# Nanobody edits against a Rhodospirillaceae nitrate reductase

The target is nitrate reductase from a Rhodospirillaceae bacterium, possibly a single domain of it.

Target sequence: MFSNPKKQNADHTNRVKALVRDIWGIDEGVVIMVSELKCYEDGCPELETVVVLMDEGAQPKTIKINKCLSEIDVKTISSHCPA

Starting nanobody, numbered sequentially: QVQLQESGGGSVQAGGSLKLSCAASGRTSSIRVYGWFRQAPGQDREFVATIYKSGYTYYADSVKGRFTISRDNAKNTGYLQMNSLKPEDTAVYYCAASVGRGAINEEEYEYWGQGTQVTVSS

Predicted structure:
Amino acid sequence: MFSNPKKQNADHTNRVKALVRDIWGIDEGVVIMVSELKCYEDGCPELETVVVLMDEGAQPKTIKINKCLSEIDVKTISSHCPA
Amino acid sequence: QVQLQESGGGSVQAGGSLKLSCAASGRTSSIRVYGWFRQAPGQDREFVATIYKSGYTYYADSVKGRFTISRDNAKNTGYLQMNSLKPEDTAVYYCAASVGRGAINEEEYEYWGQGTQVTVSS
């Protein structure tokens, strides 16, 4: 049985958003955006995950994780907790 | 504000199973994450497993596939099912909880139980 790639990626996106909120303790009013992007910089030919925290009235915080969405787990998110 | 009480510890032969419970009382609706840690004699306390309110789980490599963490939010109780126990699993097991953030580091957890002894004989 073939899985739907778009559904799988959406499931991983929702998983990462939920874990980010829980592990980093992000308030419900903060919008969490998670994107998987191709990295085109020198020495970075792989996919990366970008997490953006948008709190109304504050500057957005951007956290880059040099892993594709499916490779992100609790340990990964814990080690990238913003200060 | 939150009190945790472990139960279900005891002695078992290698290859056996035990199920630990962690009953939470007080302001339990605020608990975001339950964690289990353990401390063997002469060792530092180590991470075992964590479960979030969302249902997502994470395990230490040494227990993955043998232990299952779960929670019952209606009963305000966390559980650790331990199968295929080894003598190396012998330790005091601690339930921990956090209302804020938490993952694999014990410093992230605000509330702790008293611990329950698990002994696995060869």
């Amino acid at each position: 049985m073939f899985s739907n790639p778009k559904k799988q990626n959406a499931d991983h996106t929702n998983r990462v958003k939920a874990l980010v909120r829980d592990i980093w303790g992000i308030d419900e009013g903060v919008v969490i955006m998670v994107s998987e992007l191709k990295c085109y910089e020198d020495g970075c030919p792989e996919l990366e995950t970008v997490v953006v925290l948008m709190d109304e009235g504050a500057q957005p915080k951007t956290i880059k994780i040099n892993k594709c969405l499916s490779e992100i787990d609790v340990k990964t998110i814990s080690s990238h907790c913003p200060a | 504000q939150v009190q945790l009480q472990e139960s279900g510890g005891g002695s078992v032969q290698a290859g056996g199973s035990l199920k630990l419970s962690c009953a939470a009382s007080g302001r339990t609706s605020s608990i975001r994450v339950y964690g289990w840690f353990r401390q063997a004699p002469g060792q530092d306390r180590e991470f075992v497993a964590t479960i979030y309110k969302s249902g997502y789980t994470y395990y230490a490599d040494s227990v993955k596939g043998r232990f299952t963490i779960s929670r019952d939010n209606a009963k305000n109780t966390g559980y650790l099912q331990m199968n295929s126990l080894k003598p190396e699993d012998t330790a005091v097991y601690y339930c921990a909880a956090s209302v804020g953030r938490g993952a694999i580091n014990e410093e992230e957890y605000e509330y702790w139980g008293q611990g329950t002894q698990v002994t696995v004989s060869s």

All structures and binding outcomes here are computed predictions, not measurements.

## 1. R101K

R101K in CDR3 leaves predicted affinity about the same, so the starting design remains the reference, the best design so far. Lys101 rests against target Trp24 and Cys81, but the starting design has no reliable pose to compare with.

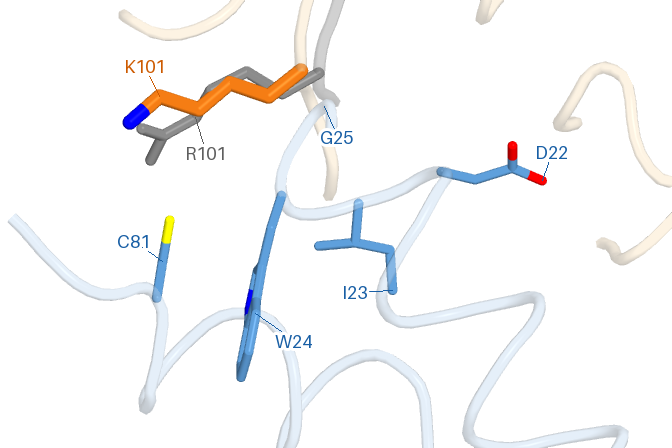
R101K, with the old side chain in gray, the new one in orange and target residues, including Trp24 and Cys81, in blue. Only one of the repeated predictions is pictured each time, with dashes for its possible hydrogen bonds; a bond that most other predictions lack is treated as absent in the text.

## 2. Y56K

With Y56K in CDR2, predicted affinity is lower. A flexible cation replaces an aromatic ring, but neither design docks reliably, so contacts cannot explain the drop.

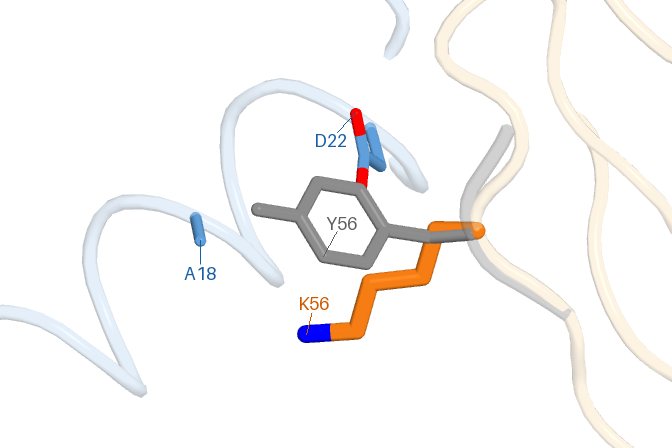
Y56K near target Ala18 and Asp22, with the old binder laid onto the new pose.

## 3. Y52F

Y52F in CDR2 gives much higher predicted affinity, and this mutant becomes the reference. The binder now has a defined pose, with Phe52 against target Leu19, Asp22, Ile23 and Val74. The edit removes only a hydroxyl, which is probably costly to bury in this largely hydrophobic, helical patch.

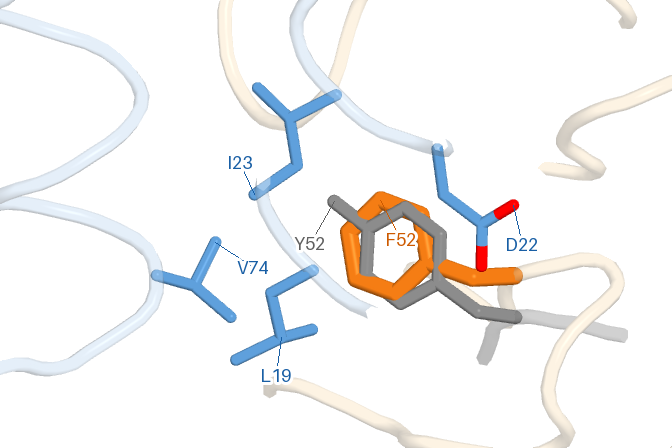
Y52F with target Leu19, Asp22, Ile23 and Val74.

## 4. S54L and R101P

Pairing S54L in CDR2 with R101P in CDR3 lowers predicted affinity. Ser54 hydrogen-bonds to target Asp22 through both backbone and side chain, whereas Leu54 only grazes target Ala18 and Asp22.

Arg101 lies against target Trp24 and Cys81 and bonds to the backbone of target Pro82. Pro101 contacts target Trp24 and Gly25 instead, and the backbone hydrogen bond between binder Gly102 and target Ile23 disappears. Binder Lys53 gains a backbone bond to target Asp22, apparently too little to compensate. Either edit could be responsible, and neither is kept.

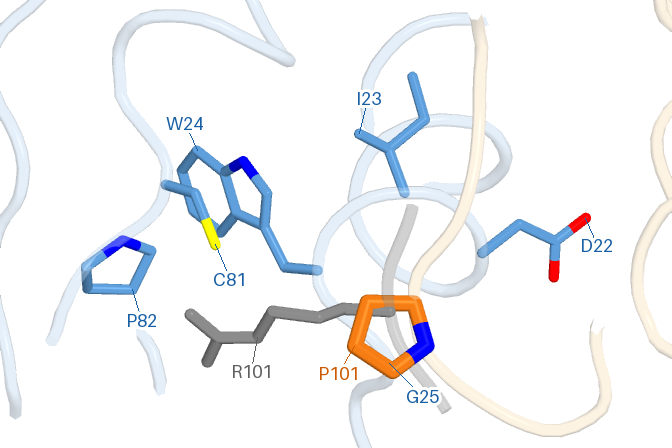
R101P with target Ile23, Trp24, Gly25, Cys81 and Pro82.

## 5. N105E

Predicted affinity is essentially unchanged by N105E in CDR3, and the reference stands. Asn105 only brushes target Ser78, and Glu105 makes no lasting contact, which suggests a peripheral position. Binder Arg101 loses its bond to target Pro82 at no evident cost.

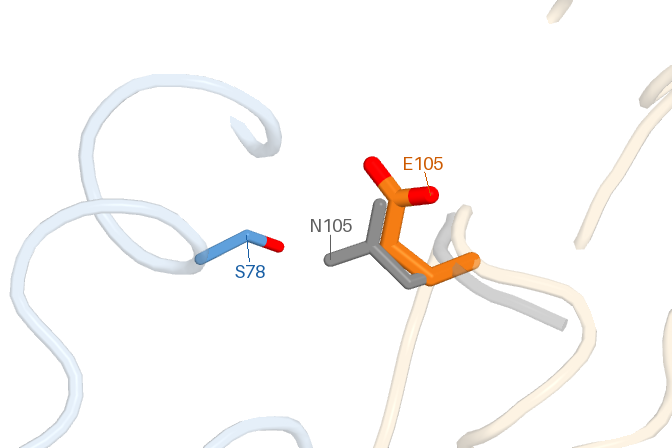
N105E beside target Ser78.

## 6. Y56T

The CDR2 mutant Y56T has lower predicted affinity. Tyr56 covers target Arg15, Ala18 and Leu19, while the smaller Thr56 just reaches target Asp22. Binder Phe52 loses contact with target Leu19 and Val74, and binder Ser54 loses its backbone bond to target Asp22, although binder Ile104 now meets target Lys75. In this pose, the ring seems to help seat its CDR2 neighbors.

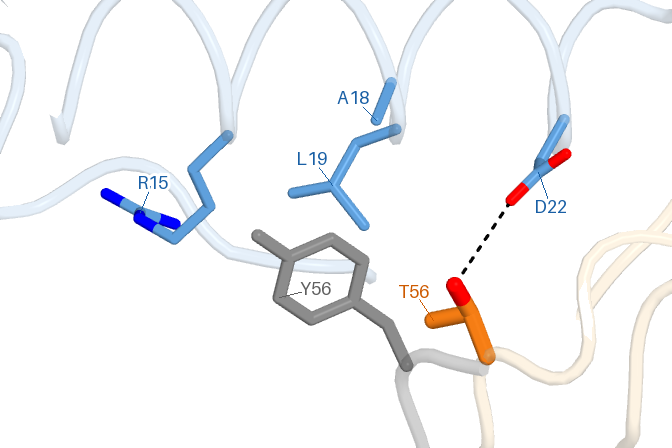
Y56T with target Arg15, Ala18, Leu19 and Asp22.

## 7. G100R

G100R in CDR3 raises predicted affinity and joins Y52F in the reference. The contacts do not explain the gain. Gly100 skims target Asp22 and Gly25, Arg100 skims only the latter, and binder Arg101 gives up its contacts with target Cys81 and Pro82.

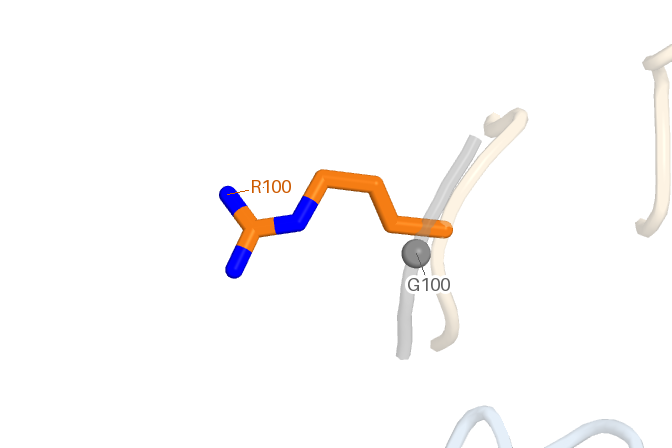
G100R, with no target residue close enough to be drawn.

## 8. R101P

Predicted affinity is much lower with R101P alone. Pro101 keeps the packing that Arg101 makes on target Trp24 and adds target Gly25, but binder Gly102 again loses its backbone bond to target Ile23. In CDR1, Arg32 loses its salt bridge to target Asp22 and its contact with target Gly25. Proline restricts the backbone and probably keeps the loop from adopting the shape these interactions need.

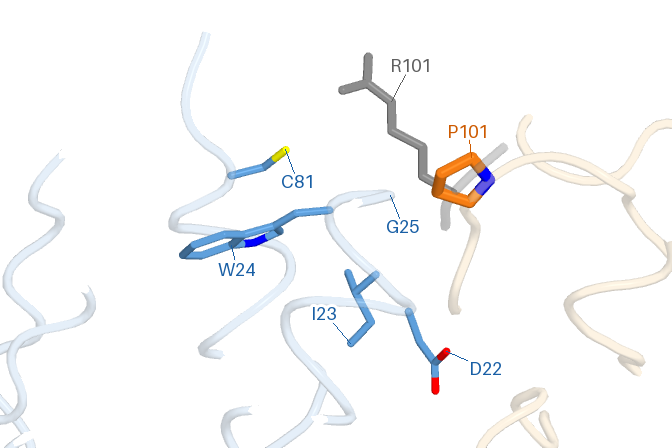
R101P with target Asp22, Ile23, Trp24, Gly25 and Cys81.

## 9. G102A

G102A in CDR3 sharply lowers predicted affinity. Gly102 forms a backbone-to-backbone hydrogen bond with target Ile23, a residue that Ala102 hardly touches. Such a cost for one methyl group suggests that the close approach needs either the small size of glycine or its unusual backbone freedom.

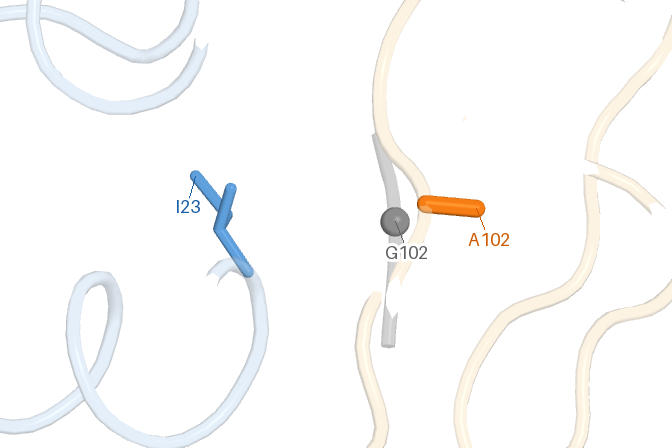
G102A beside target Ile23.

## 10. Y56T and R101P

Together, Y56T and R101P give much lower predicted affinity. In the reference, Tyr56 lies on target Arg15, Ala18 and Leu19, and Arg101 on target Trp24. The mutant cannot be placed reliably. Each edit has been unfavorable alone, and combining them plausibly unsettles both CDR2 and CDR3.

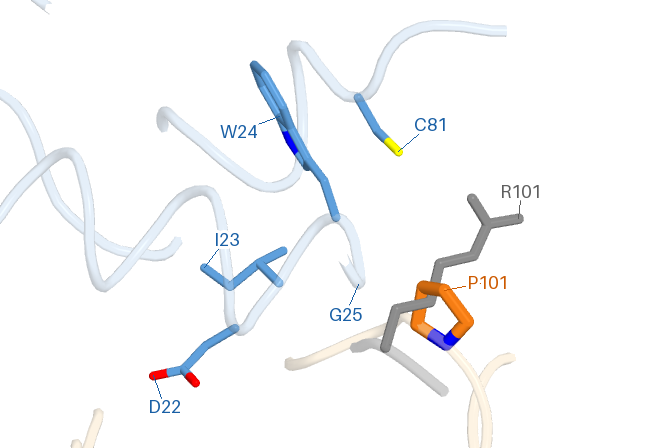
R101P near target Ile23, Trp24 and Gly25.

## 11. Y58Q and A103F

With Y58Q in CDR2 and A103F in CDR3, predicted affinity is far lower. Tyr58 sits against target Val74 and Lys75, and Ala103 against target Ile23, but no dependable pose emerges for the mutant. Losing a ring at binder position 58 or crowding one into position 103 could each be the cause.

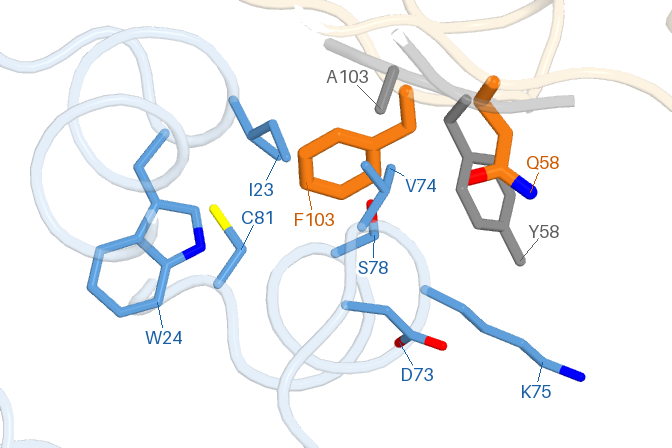
A103F and Y58Q with target Ile23, Val74, Lys75 and Ser78.

## 12. Y56T

Y56T, now on the reference that carries Arg100, again lowers predicted affinity. Thr56 trades the tyrosine's packing on target Arg15, Ala18 and Leu19 for a hydrogen bond to target Asp22. Binder Phe52 parts from target Leu19 and Val74, and binder Arg32 loses its salt bridge. Binder Arg101 regains target Cys81 and Pro82, but the gains do not appear to offset the losses.

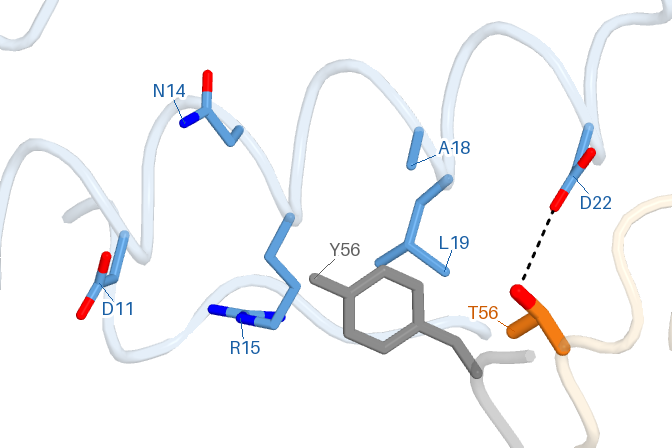
Y56T near target Arg15, Ala18, Leu19 and Asp22.

## 13. G102M

The G102M mutant has far lower predicted affinity. Where Gly102 bonds to the backbone of target Ile23, Met102 leaves the binder without a trustworthy pose. As with alanine, this suggests that the position has little tolerance for a side chain.

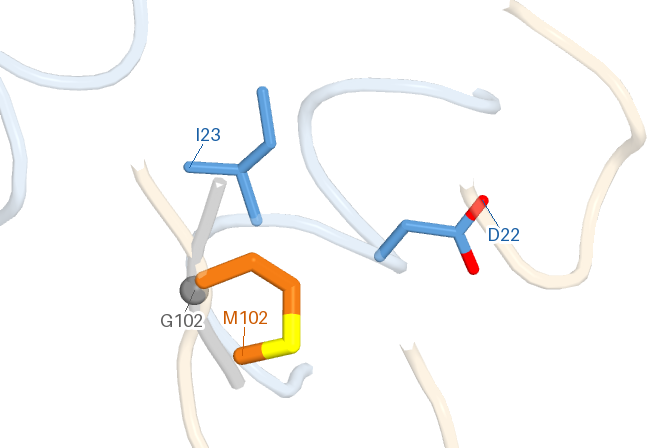
G102M with target Asp22 and Ile23.

## 14. R32D

R32D in CDR1 makes predicted affinity much lower. Arg32 forms a salt bridge with target Asp22, packs against that residue and target Gly25, and bonds to the backbone of target Arg21. Asp32 holds no steady contact. It is shorter, and its negative charge is probably repelled by target Asp22.

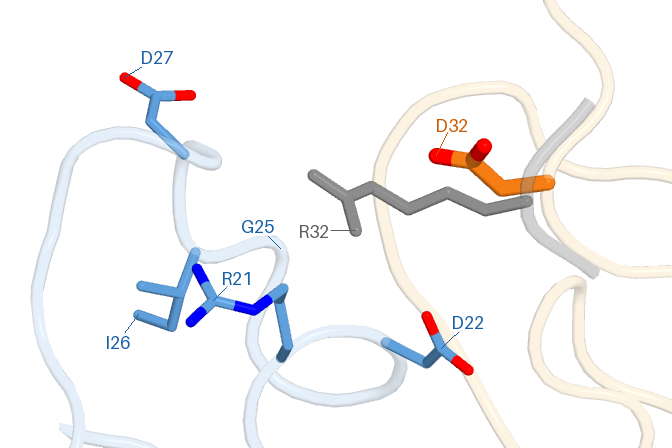
R32D with target Arg21, Asp22, Gly25 and Asp27.

## 15. A103L and N105D

Predicted affinity falls steeply with the CDR3 edits A103L and N105D. Ala103 contacts target Ile23, whereas Leu103 lies against target Ser78. Asp105 loses the light touch that Asn105 has on that serine, and the salt bridge from binder Arg32 to target Asp22 breaks. The earlier tolerance of N105E makes leucine's bulk the likelier cause, though neither edit is isolated.

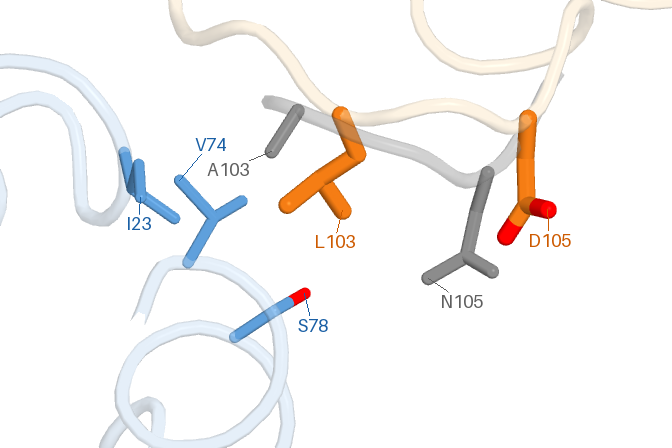
A103L and N105D with target Ile23, Val74 and Ser78.

## 16. S54D and G102R

Combining S54D with G102R gives far lower predicted affinity. In the reference, Ser54 lightly touches target Ala18 and Asp22, and Gly102 bonds to target Ile23. The mutant's pose is uncertain. Losing the glycine may be enough, judging by its other replacements, but an acid near target Asp22 could also contribute.

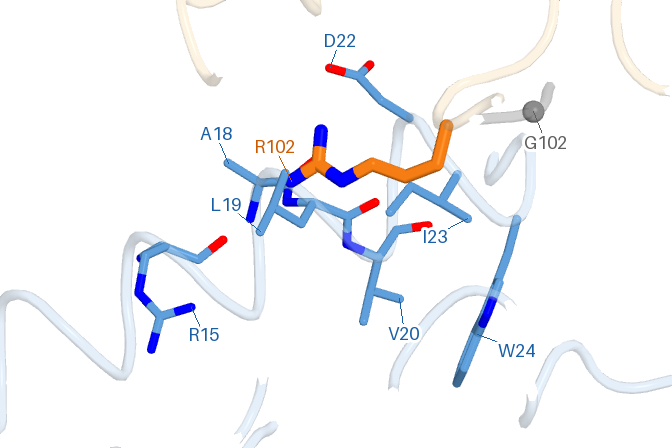
G102R near target Leu19, Asp22, Ile23 and Trp24, with the mutant laid onto the earlier design's pose.

## 17. F52H

F52H lowers predicted affinity by a wide margin. His52 retains contact with target Asp22 and Ile23 but not with target Leu19 and Val74, and binder Arg32 loses its salt bridge. Histidine and tyrosine are both more polar than phenylalanine, so this patch appears to prefer a nonpolar ring.

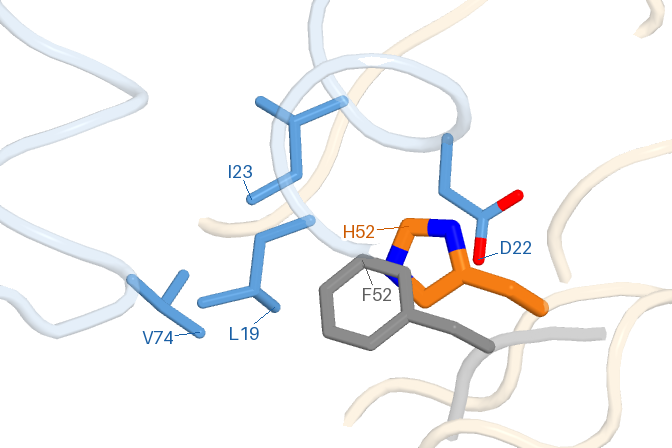
F52H with target Leu19, Asp22, Ile23 and Val74.

## 18. Y56I and E108H

Predicted affinity is much lower with Y56I in CDR2 and E108H in CDR3. The mutant has no well-defined pose. Tyr56 spans target Arg15, Ala18 and Leu19, while Glu108 only brushes target Ser78, so the missing ring is the more plausible cause, though the two effects cannot be separated.

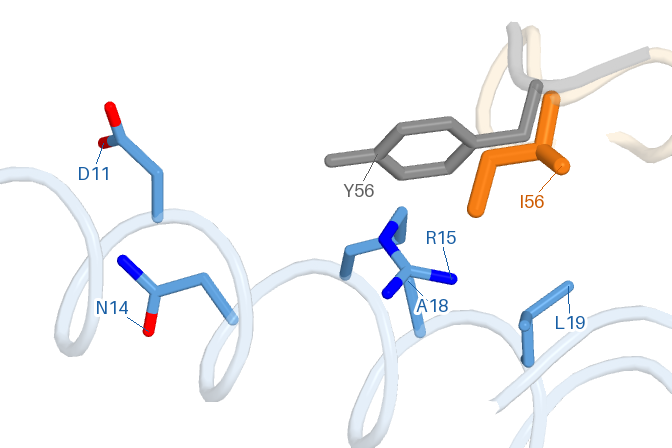
Y56I with target Arg15, Ala18 and Leu19.

## 19. S54L and Y56T

S54L and Y56T together give higher predicted affinity, and this mutant becomes the reference. The pose shifts, and CDR2 gathers around target Asp22. Where Ser54 only grazes that residue, Leu54 packs against it and bonds to it through the backbone. Thr56 leaves the tyrosine's patch on target Arg15, Ala18 and Leu19 to rest on target Asp22 and Ile23, bonding to the aspartate through both backbone and side chain.

New hydrogen bonds also link binder Gly55 to target Asp22, binder Arg101 to the backbone of target Trp24, and binder Gly102 to target Ser78. Binder Arg32 loses its salt bridge and its contacts with target Arg21 and Gly25.

Y56T alone lowers predicted affinity on the same reference (mutant 12), so adding Leu54 reverses its effect. S54L is never tested alone, and the gain may depend on the pair favoring a pose in which CDR2 hydrogen bonds replace the salt bridge.

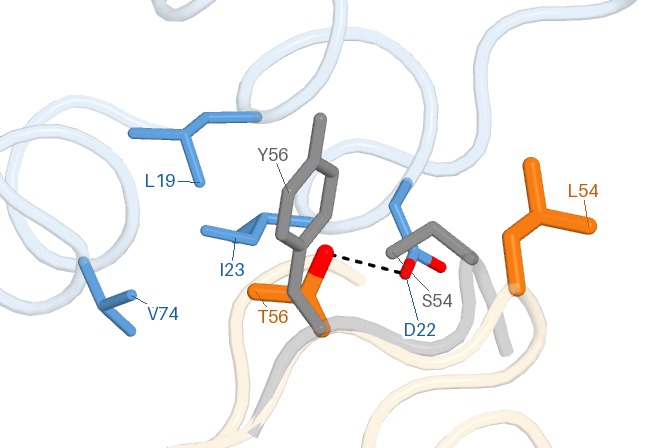
Y56T and S54L with target Leu19, Asp22, Ile23 and Val74, with the old binder laid onto the new pose.

## The final design and what the predictions favor

The best design is mutant 19, which carries Y52F, S54L, Y56T and G100R. Its predicted affinity is much higher than that of the start, and its interface is modelled with confidence.

Final sequence: QVQLQESGGGSVQAGGSLKLSCAASGRTSSIRVYGWFRQAPGQDREFVATIFKLGTTYYADSVKGRFTISRDNAKNTGYLQMNSLKPEDTAVYYCAASVRRGAINEEEYEYWGQGTQVTVSS

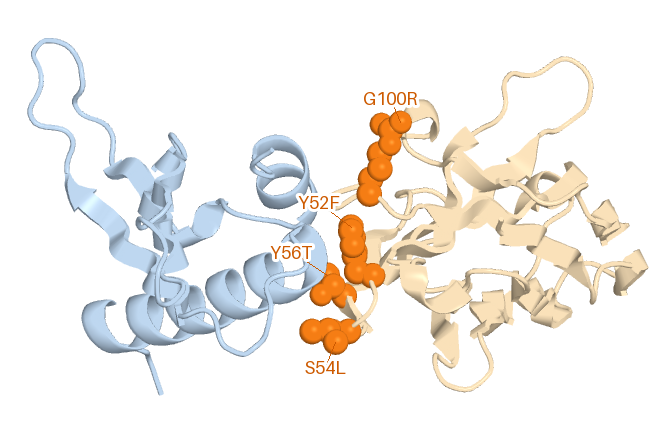
The whole final complex, with the target in pale blue, the binder in pale orange and side chains that differ from the start as orange spheres.

The predictions favor a binder that surrounds target Asp22 with hydrogen-bond donors and covers the nonpolar surface of target Ile23, Trp24 and Val74. In CDR2, the backbone from Lys53 to Thr56 and the threonine hydroxyl hold the aspartate, with Leu54 and Thr56 favored as a pair. Binder position 52 favors a nonpolar ring against target Ile23. Binder Tyr58 covers target Val74 and Lys75, although its contribution is not isolated.

In CDR3, the predictions favor a long basic side chain at position 101 against target Trp24, glycine at 102 for the backbone bond to target Ile23, and probably a small residue at 103. Binder Ile104 rests on target Ser78, and binder Arg100 is favored for reasons the contacts do not show.

The binder edits predicted to be worth avoiding are a polar ring at 52, proline at 101, a side chain at 102, and replacement of Tyr56 on its own. An acid at 32 is also disfavored, at least in the pose where binder Arg32 pairs with target Asp22.